Q: The target is a bacterial pyridoxamine 5'-phosphate oxidase N-terminal domain-containing protein: MDEVYKFLKENPVFYVATMDGDQPRVRPFGVVALFEDRLYLQTGNIKNVYKQMMKNPKIELCTMSKDGTSWLRVAAEVVHDGRIEARRRMLEENPVLKKLYAEDDGVGEVLWLKNAEATFYSFTEAPRTVKF

The starting design is a 91-residue minibinder: GEEEVERLREELDQLAIRFDRLLGDPNAPPDEELFRRYQRVFKEYAEAYERAGGDVPDLYDDYEFIDDEFLNDEGFDRKLERFKRYHEERQ

In silico complex, binder last:
């Protein structure tokens, strides 16, 4: 998990795919946090991605390294966490969010990755998988 | 009509560019006039969009920082105050 967290922090625009019925949808995400040995994402409860996740928690995310030589895919199920502590930790790890958001603003939601399978790819070496 | 929707969308997109730039600049001071104009124009556009048959929830994906707190007047004041506090703490 720590290696996945570091890759996402170093390549902070990553793309999250969700299902809208039988239609795949994808959009950029920009923040992650570690809390209670879990990897957290953040989105707004008004967004279609949140509604899609609540109906079907299976997601995949992908990002390319900045130098374009490697990439990461993570397949997982998202689990919503309604606790103030999880929301607070996201803001503490990503303080730029505090420009507009607060732990109790009723609009921001945090979700952690359950049963995650992460695969690291490069053009020069075989894929390597970690689970968490 | 459709001309009103198009005109409002053009203004909204210009405001969104300015707003996103404001948020991306670590040293930018708060711009209360921009906050208020963005809120107002979004609300006007959303109403016109809906009257023209558009699905308003789809707009929230187009405008990253628009949410229920930003669109509620009390919540809007809280968001503006957070930006001001964030900026003050970096002085």
């Amino acid at each position: 998990m720590d290696e996945v967290y570091k890759f996402l922090k170093e390549n902070p625009v990553f793309y999250v795919a969700t299902m809208d019925g039988d239609q795949p949808r994808v959009r950029p995400f920009g923040v992650v946090a570690l809390f209670e040995d879990r990897l957290y994402l953040q989105t707004g409860n008004i967004k279609n991605v949140y509604k899609q996740m609540m109906k079907n928690p299976k997601i995949e995310l992908c990002t390319m390294s900045k130098d374009g030589t490697s990439w990461l895919r993570v397949a997982a199920e998202v689990v919503h966490d309604g606790r103030i502590e999880a929301r607070r930790r996201m803001l503490e790890e990503n303080p730029v969010l505090k420009k507009l958001y607060a732990e109790d603003d009723g609009v921001g939601e945090v979700l952690w990755l359950k049963n995650a399978e992460a695969t690291f790819y490069s053009f020069t070496e075989a894929p390597r998988t970690v689970k968490f | 009509g459709e001309e009103e929707v198009e005109r409002l969308r053009e203004e909204l997109d210009q405001l969104a560019i300015r707003f996103d730039r404001l948020l991306g600049d670590p040293n930018a001071p708060p711009d209360e006039e921009l906050f208020r104009r963005y809120q107002r124009v979004f609300k006007e556009y959303a109403e016109a969009y809906e009257r023209a048959g558009g699905d308003v929830p789809d707009l929230y994906d187009d405008y990253e920082f628009i949410d229920d707190e930003f669109l509620n007047d009390e919540g809007f004041d809280r968001k503006l105050e957070r930006f001001k506090r964030y900026h003050e703490e970096r002085q």

Where do they meet?

A: The site spans target residues Asn45 to Lys51 and Pro95 to Val107, in helices and loops. The binder's third helix and following loop face target Ile46, Lys47, Asn48 and Val107, while its other helices gather around target Lys99 and Leu100. All structures and binding effects here are computed estimates, untested by experiment.

Q: Take Phe35Ile + Tyr63His + Glu64Gln. Binder Phe35, in the second helix, rests against target Leu100. In the loop, Tyr63 grazes target Lys47 and Glu64 makes a backbone hydrogen bond with it. Is affinity likely to rise or fall?

A: It is likely to fall sharply. The model cannot place this variant reliably, so its contacts are unknown and no single replacement can be blamed.

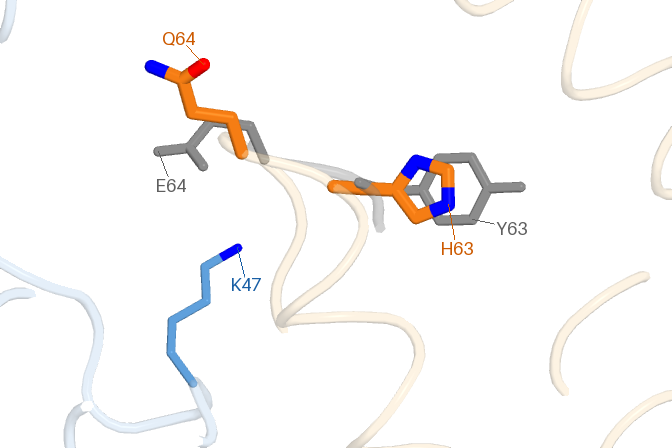
Glu64Gln and Tyr63His, laid onto the earlier pose near target Lys47, with old side chains gray, new ones orange and target residues blue. Each close-up shows one of several predicted models, with close polar atoms joined by dashes; the text counts only contacts that most of the models share.

Q: In the binder's fourth helix, Lys79 and Arg82 hydrogen-bond to the backbone of target Leu100, and Arg82 lies against target Tyr101 and Ala102. What does Lys79Ala + Arg82Lys do to the interaction?

A: It is predicted to loosen it greatly, leaving no dependable pose. Alanine has no side-chain donor and lysine lacks arginine's broad guanidinium group, so the hold on that backbone may fail.

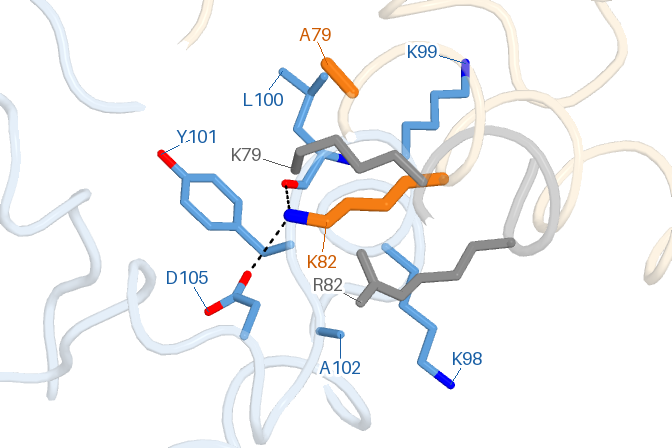
Arg82Lys and Lys79Ala beside target Leu100, Tyr101 and Ala102.

Q: Binder Gly24, in the first helix, brushes target Lys99, and Phe83, in the fourth, shares a backbone hydrogen bond with it. Does Gly24Glu + Phe83Trp bring stronger binding?

A: Yes, stronger binding is predicted, and this becomes the best design so far. Trp83 keeps the bond and now lies against target Lys99, as does binder Leu23. The larger ring plausibly covers the lysine's hydrocarbon stem. Glu24 makes only slight contact, but its charge may also help.

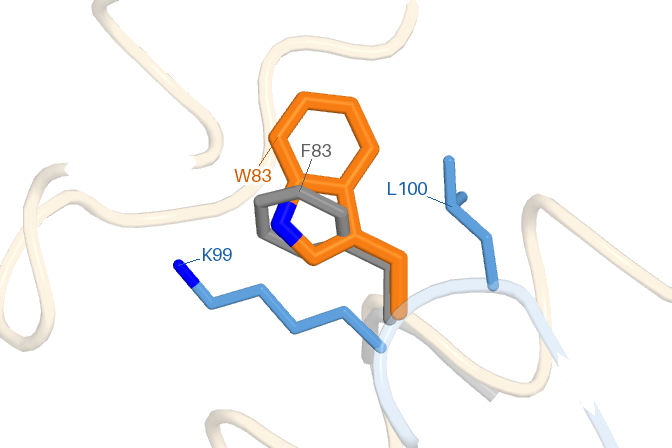
Phe83Trp beside target Lys99 and Leu100.

Q: In the binder's loop, Ile66 makes a backbone hydrogen bond with target Lys47, and Asn72 has no lasting contact. Would Ile66Phe + Asn72Thr gain or lose affinity?

A: It would probably lose a great deal. Phe66 only skims target Ile46 and Lys47, Thr72 stays clear, and the backbone bonds from binder positions 66 and 83 disappear. Replacing isoleucine may shift the loop.

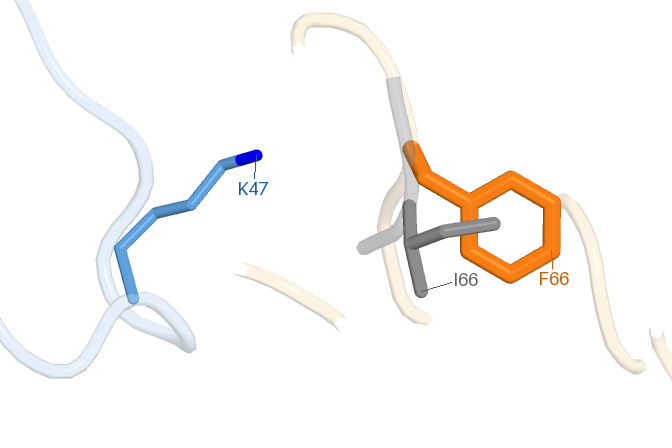
Ile66Phe beside target Lys47.

Q: Consider Leu22Asn + Leu23Asn + Asp68Phe. In the first helix, Leu22 grazes target Lys99, while Leu23 makes a backbone bond with it and contacts both it and Leu100. Loop residue Asp68 brushes target Ile46 and Val107. What happens to the interaction?

A: It is predicted to hold about level, so the best design so far stays. Asn22 loses touch, Asn23 adds a hydrogen bond to target Lys99, and Phe68 settles against target Asn45 and Ile46. Binder Phe19 and Phe35 leave target Leu100, so gains and losses may cancel.

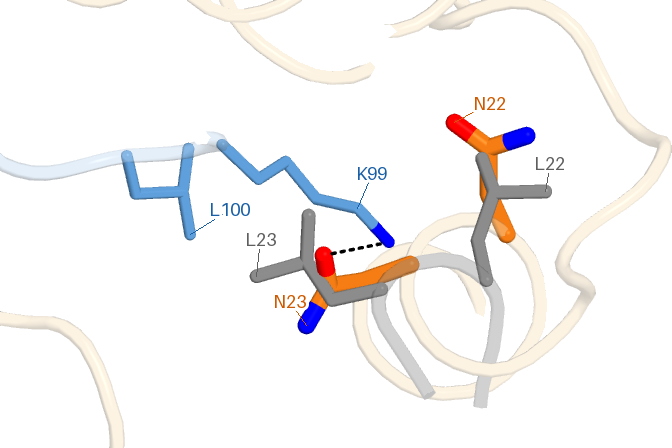
Leu23Asn and Leu22Asn near target Lys99 and Leu100.

Q: Binder loop residue Glu69 touches target Val107, near the like-charged Asp105. Tyr86, in the fourth helix, lies against target Val96, Lys98 and Lys99. Does Glu69Tyr + Tyr86Phe strengthen binding?

A: No, predicted binding weakens greatly, and no trustworthy pose emerges. Removing a repulsive charge might seem helpful, but the tyrosine hydroxyl goes too, and the effects cannot be separated.

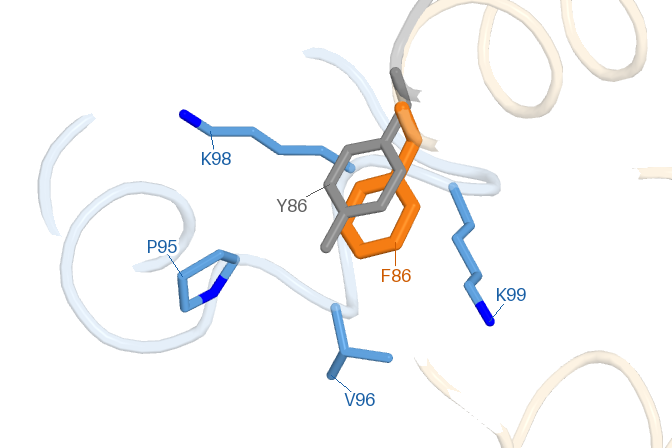
Tyr86Phe beside target Val96, Lys98 and Lys99.

Q: Binder Asp61, in the third helix, hydrogen-bonds to target Asn48. Glu64 has its backbone bond with target Lys47, and loop residue Asp67 touches target Val107. How would affinity respond to Asp61Glu + Glu64Arg + Asp67Glu?

A: A large loss is likely. Glu61 trades target Asn48 for a salt bridge with target Arg27, Glu67 forms another with target Lys47, and Arg64 loses contact. However, binder residues 60, 63 and 64 give up their backbone bonds with that lysine, which the salt bridges apparently cannot make up for.

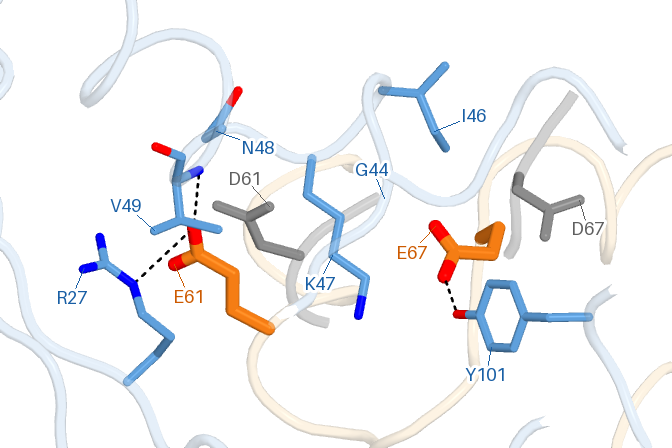
Asp67Glu and Asp61Glu among target Arg27, Lys47, Asn48 and Tyr101.

Q: Binder Leu22 grazes target Lys99, and Tyr86 covers target Val96, Lys98 and Lys99. What does Leu22Met + Tyr86Leu do?

A: The modelled interaction loosens greatly. Met22 remains marginal, Leu86 no longer reaches target Val96, and binder Arg82 and Trp83 lose their hydrogen bonds to the target backbone. With phenylalanine also faring badly, the whole tyrosine side chain may help seat this helix.

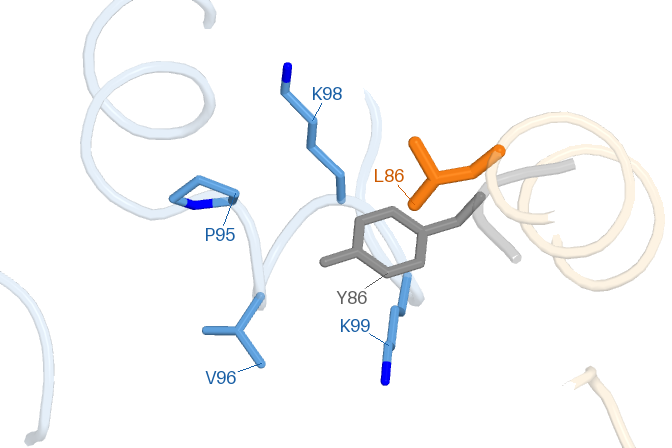
Tyr86Leu beside target Val96, Lys98 and Lys99.

Q: Binder Glu64 bonds with target Lys47, Glu69 touches target Val107, and Arg82 bonds to the backbone of target Leu100. Does Glu64Trp + Glu69Lys + Arg82Ile give stronger binding?

A: No, much weaker binding is expected, with no clear placement on the target. Isoleucine cannot supply arginine's hydrogen bond, though either loop replacement could also be responsible.

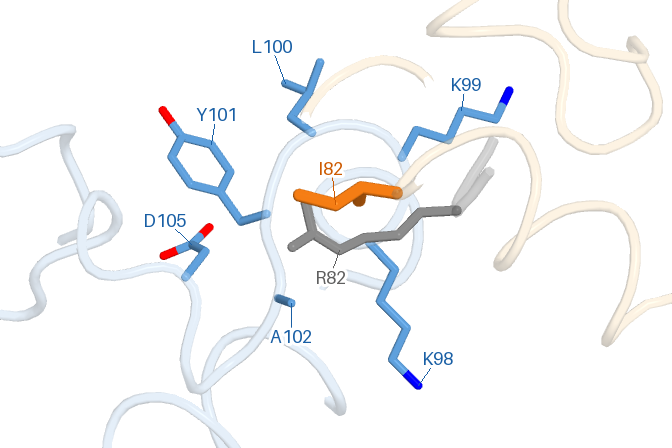
Arg82Ile near target Leu100, Tyr101 and Ala102.

Q: Binder Asp67 touches target Val107, and Trp83 lies along target Lys99. Is Asp67Tyr + Trp83Met likely to gain or lose affinity?

A: It is likely to lose heavily, and its pose is unresolved. Methionine lacks the flat face tryptophan offers the lysine, and tyrosine may crowd the loop, but both are guesses.

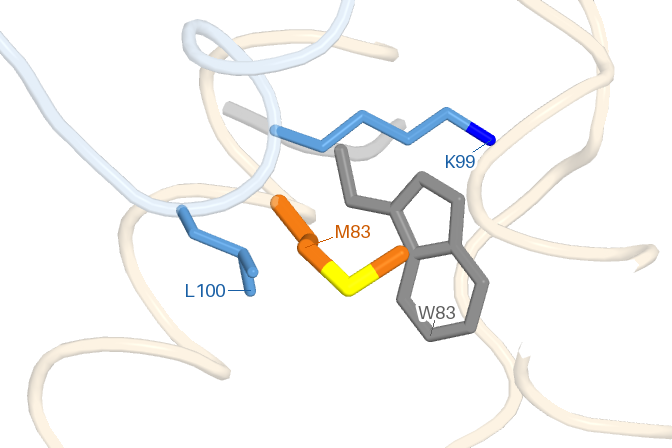
Trp83Met beside target Lys99 and Leu100.

Q: In the binder's loop, Glu64 and Ile66 make backbone bonds with target Lys47, and Leu71 brushes target Ile46. What is the effect of Glu64Val + Ile66Arg + Leu71Val?

A: The predicted interaction is far looser. Val64 and Arg66 merely graze target Lys47, Val71 loses contact, and binder Asp61 swaps a bond with target Asn48 for a salt bridge with target Arg27. Side chains probably shape this loop, even where its backbone makes the bonds.

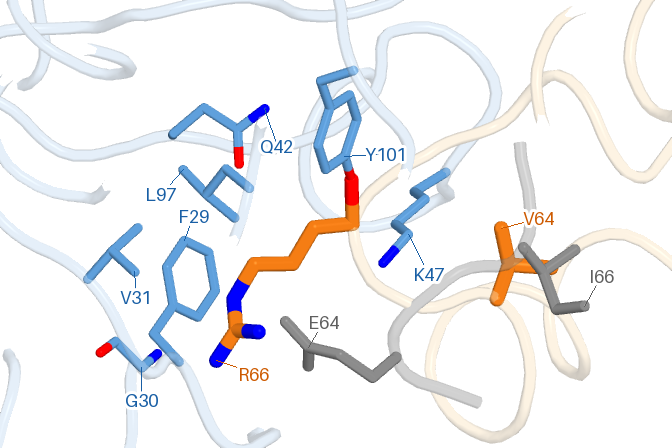
Ile66Arg and Glu64Val near target Lys47 and Tyr101, with the old binder laid onto the new pose.

Q: Binder Pro57, in the third helix, skims target Lys51, and Ile66 bonds with target Lys47. Does Pro57Ala + Ile66Asp improve binding?

A: No, computed binding is much weaker, with no convincing pose. This again suggests that isoleucine's branched, nonpolar shape supports the loop, although losing the rigid proline may matter too.

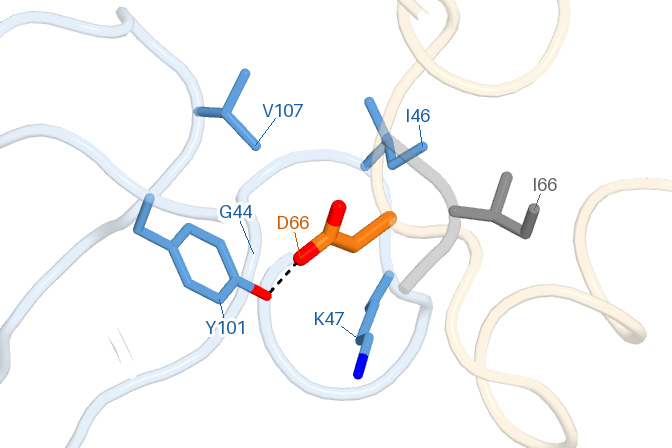
Ile66Asp near target Ile46, Lys47 and Tyr101.

Q: Binder Leu23 contacts target Lys99 and Leu100, loop residue Phe65 contacts target Leu100 and Tyr101, and Phe76, in the fourth helix, has no lasting contact. Which way does Leu23Val + Phe65Tyr + Phe76Val move affinity?

A: A gain is likely, making this the best design so far, with Glu24 and Trp83 retained. Val23 keeps the backbone bond with target Lys99, and Val76 stays off the target. Val23, Tyr65, Lys79 and Trp83 all press against target Leu100. A snugger fit around that leucine may explain the gain, though no replacement can be credited alone.

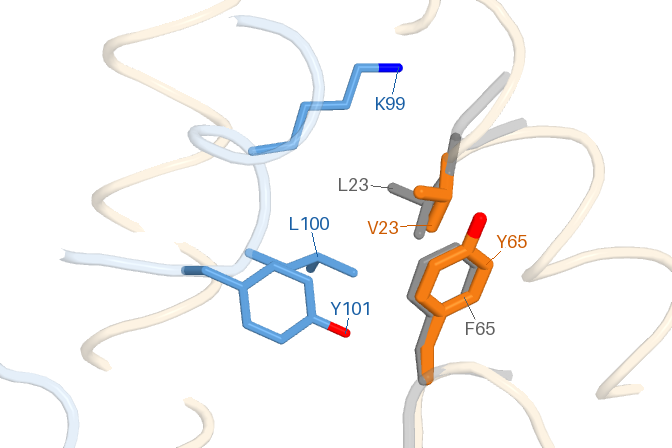
Leu23Val and Phe65Tyr around target Lys99, Leu100 and Tyr101.

Q: In the binder's first helix, Phe19 and Val23 touch target Leu100, while Glu64 bonds with target Lys47. What does Phe19Leu + Val23Glu + Glu64Asn do to the interaction?

A: It is expected to loosen it. Leu19 and Asn64 lose contact, and Glu23 keeps only the backbone bond with target Lys99. Uncovering the leucine may contribute, but the Asn23 variant did so without a net loss, so position 64 is also suspect.

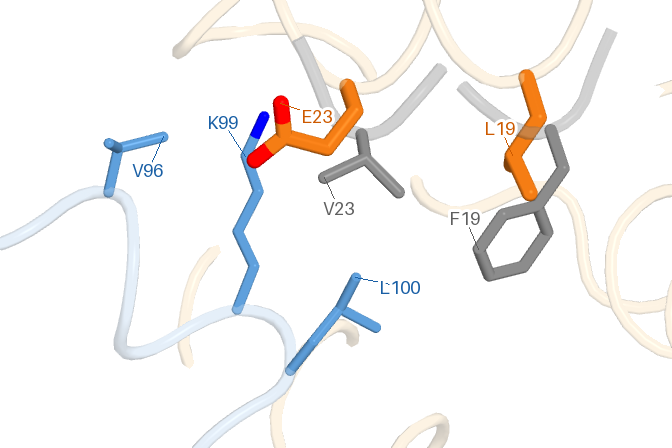
Val23Glu and Phe19Leu near target Val96, Lys99 and Leu100.

Q: Binder Glu64 bonds with target Lys47, Asp68 brushes target Asn45, Ile46 and Val107, and Lys79 bonds to the backbone of target Leu100. Does Glu64Ser + Asp68Met + Lys79Gln bind more strongly?

A: No, predicted binding weakens. Met68 gains packing against target Ile46, but Ser64 and Gln79 both lose their hydrogen bonds, which probably outweighs it.

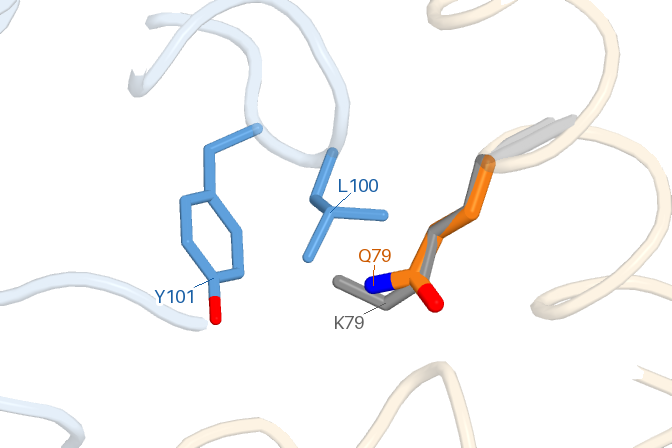
Lys79Gln beside target Leu100 and Tyr101.

Q: In the binder's loops, Pro26 grazes target Lys99 and Asp67 touches target Val107. Would Pro26Gln + Asp67Thr gain or lose affinity?

A: A large loss is likely. Gln26 stays marginal and Thr67 adds contact with target Ile46, but binder Leu22 and Tyr63 lose their backbone bonds with target Lys99 and Lys47, respectively. The proline and aspartate may hold their loops in shape.

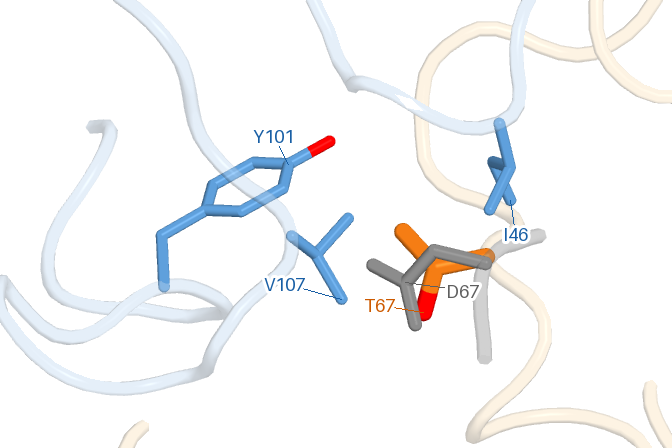
Asp67Thr near target Ile46, Tyr101 and Val107.

Q: Which design comes out best overall?

A: The one carrying Leu23Val + Gly24Glu + Phe65Tyr + Phe76Val + Phe83Trp, with a confidently modelled interface and far better predicted binding than the start: GEEEVERLREELDQLAIRFDRLVEDPNAPPDEELFRRYQRVFKEYAEAYERAGGDVPDLYDDYEYIDDEFLNDEGVDRKLERWKRYHEERQ

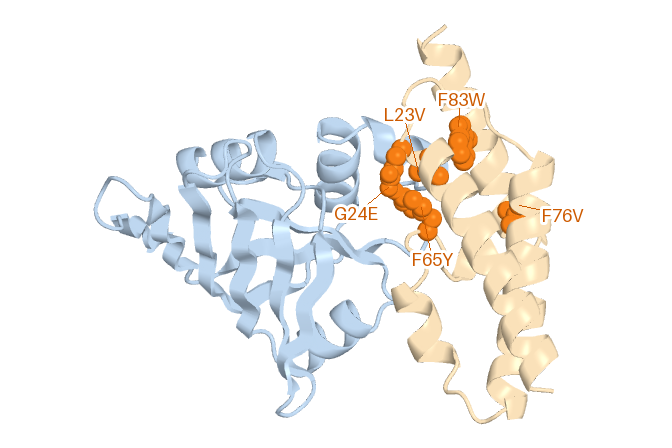
The final complex, with the target pale blue, the binder pale orange and side chains that differ from the start as orange spheres.

Q: What does this target want from a binder?

A: The predictions favor nonpolar and aromatic cover for target Leu100, from binder Phe19, Val23, Phe35, Tyr65 and Trp83. They favor large rings beside target Lys99, from Trp83 and Tyr86, and long, positively charged donors at binder 79 and 82 for the backbone of target Leu100.

Across the site, they favor binder Asp58 and Asp61 hydrogen-bonding to target Asn48, and a binder backbone, at Tyr60, Tyr63, Glu64 and Ile66, shaped to bond with target Lys47.

They argue against trading those bonds for salt bridges or extra packing, and against replacing binder Glu64, Ile66, Asp67, Lys79, Arg82 or Tyr86. Every variant altering one of these is predicted to bind worse, though always alongside other replacements, so each position's share remains uncertain.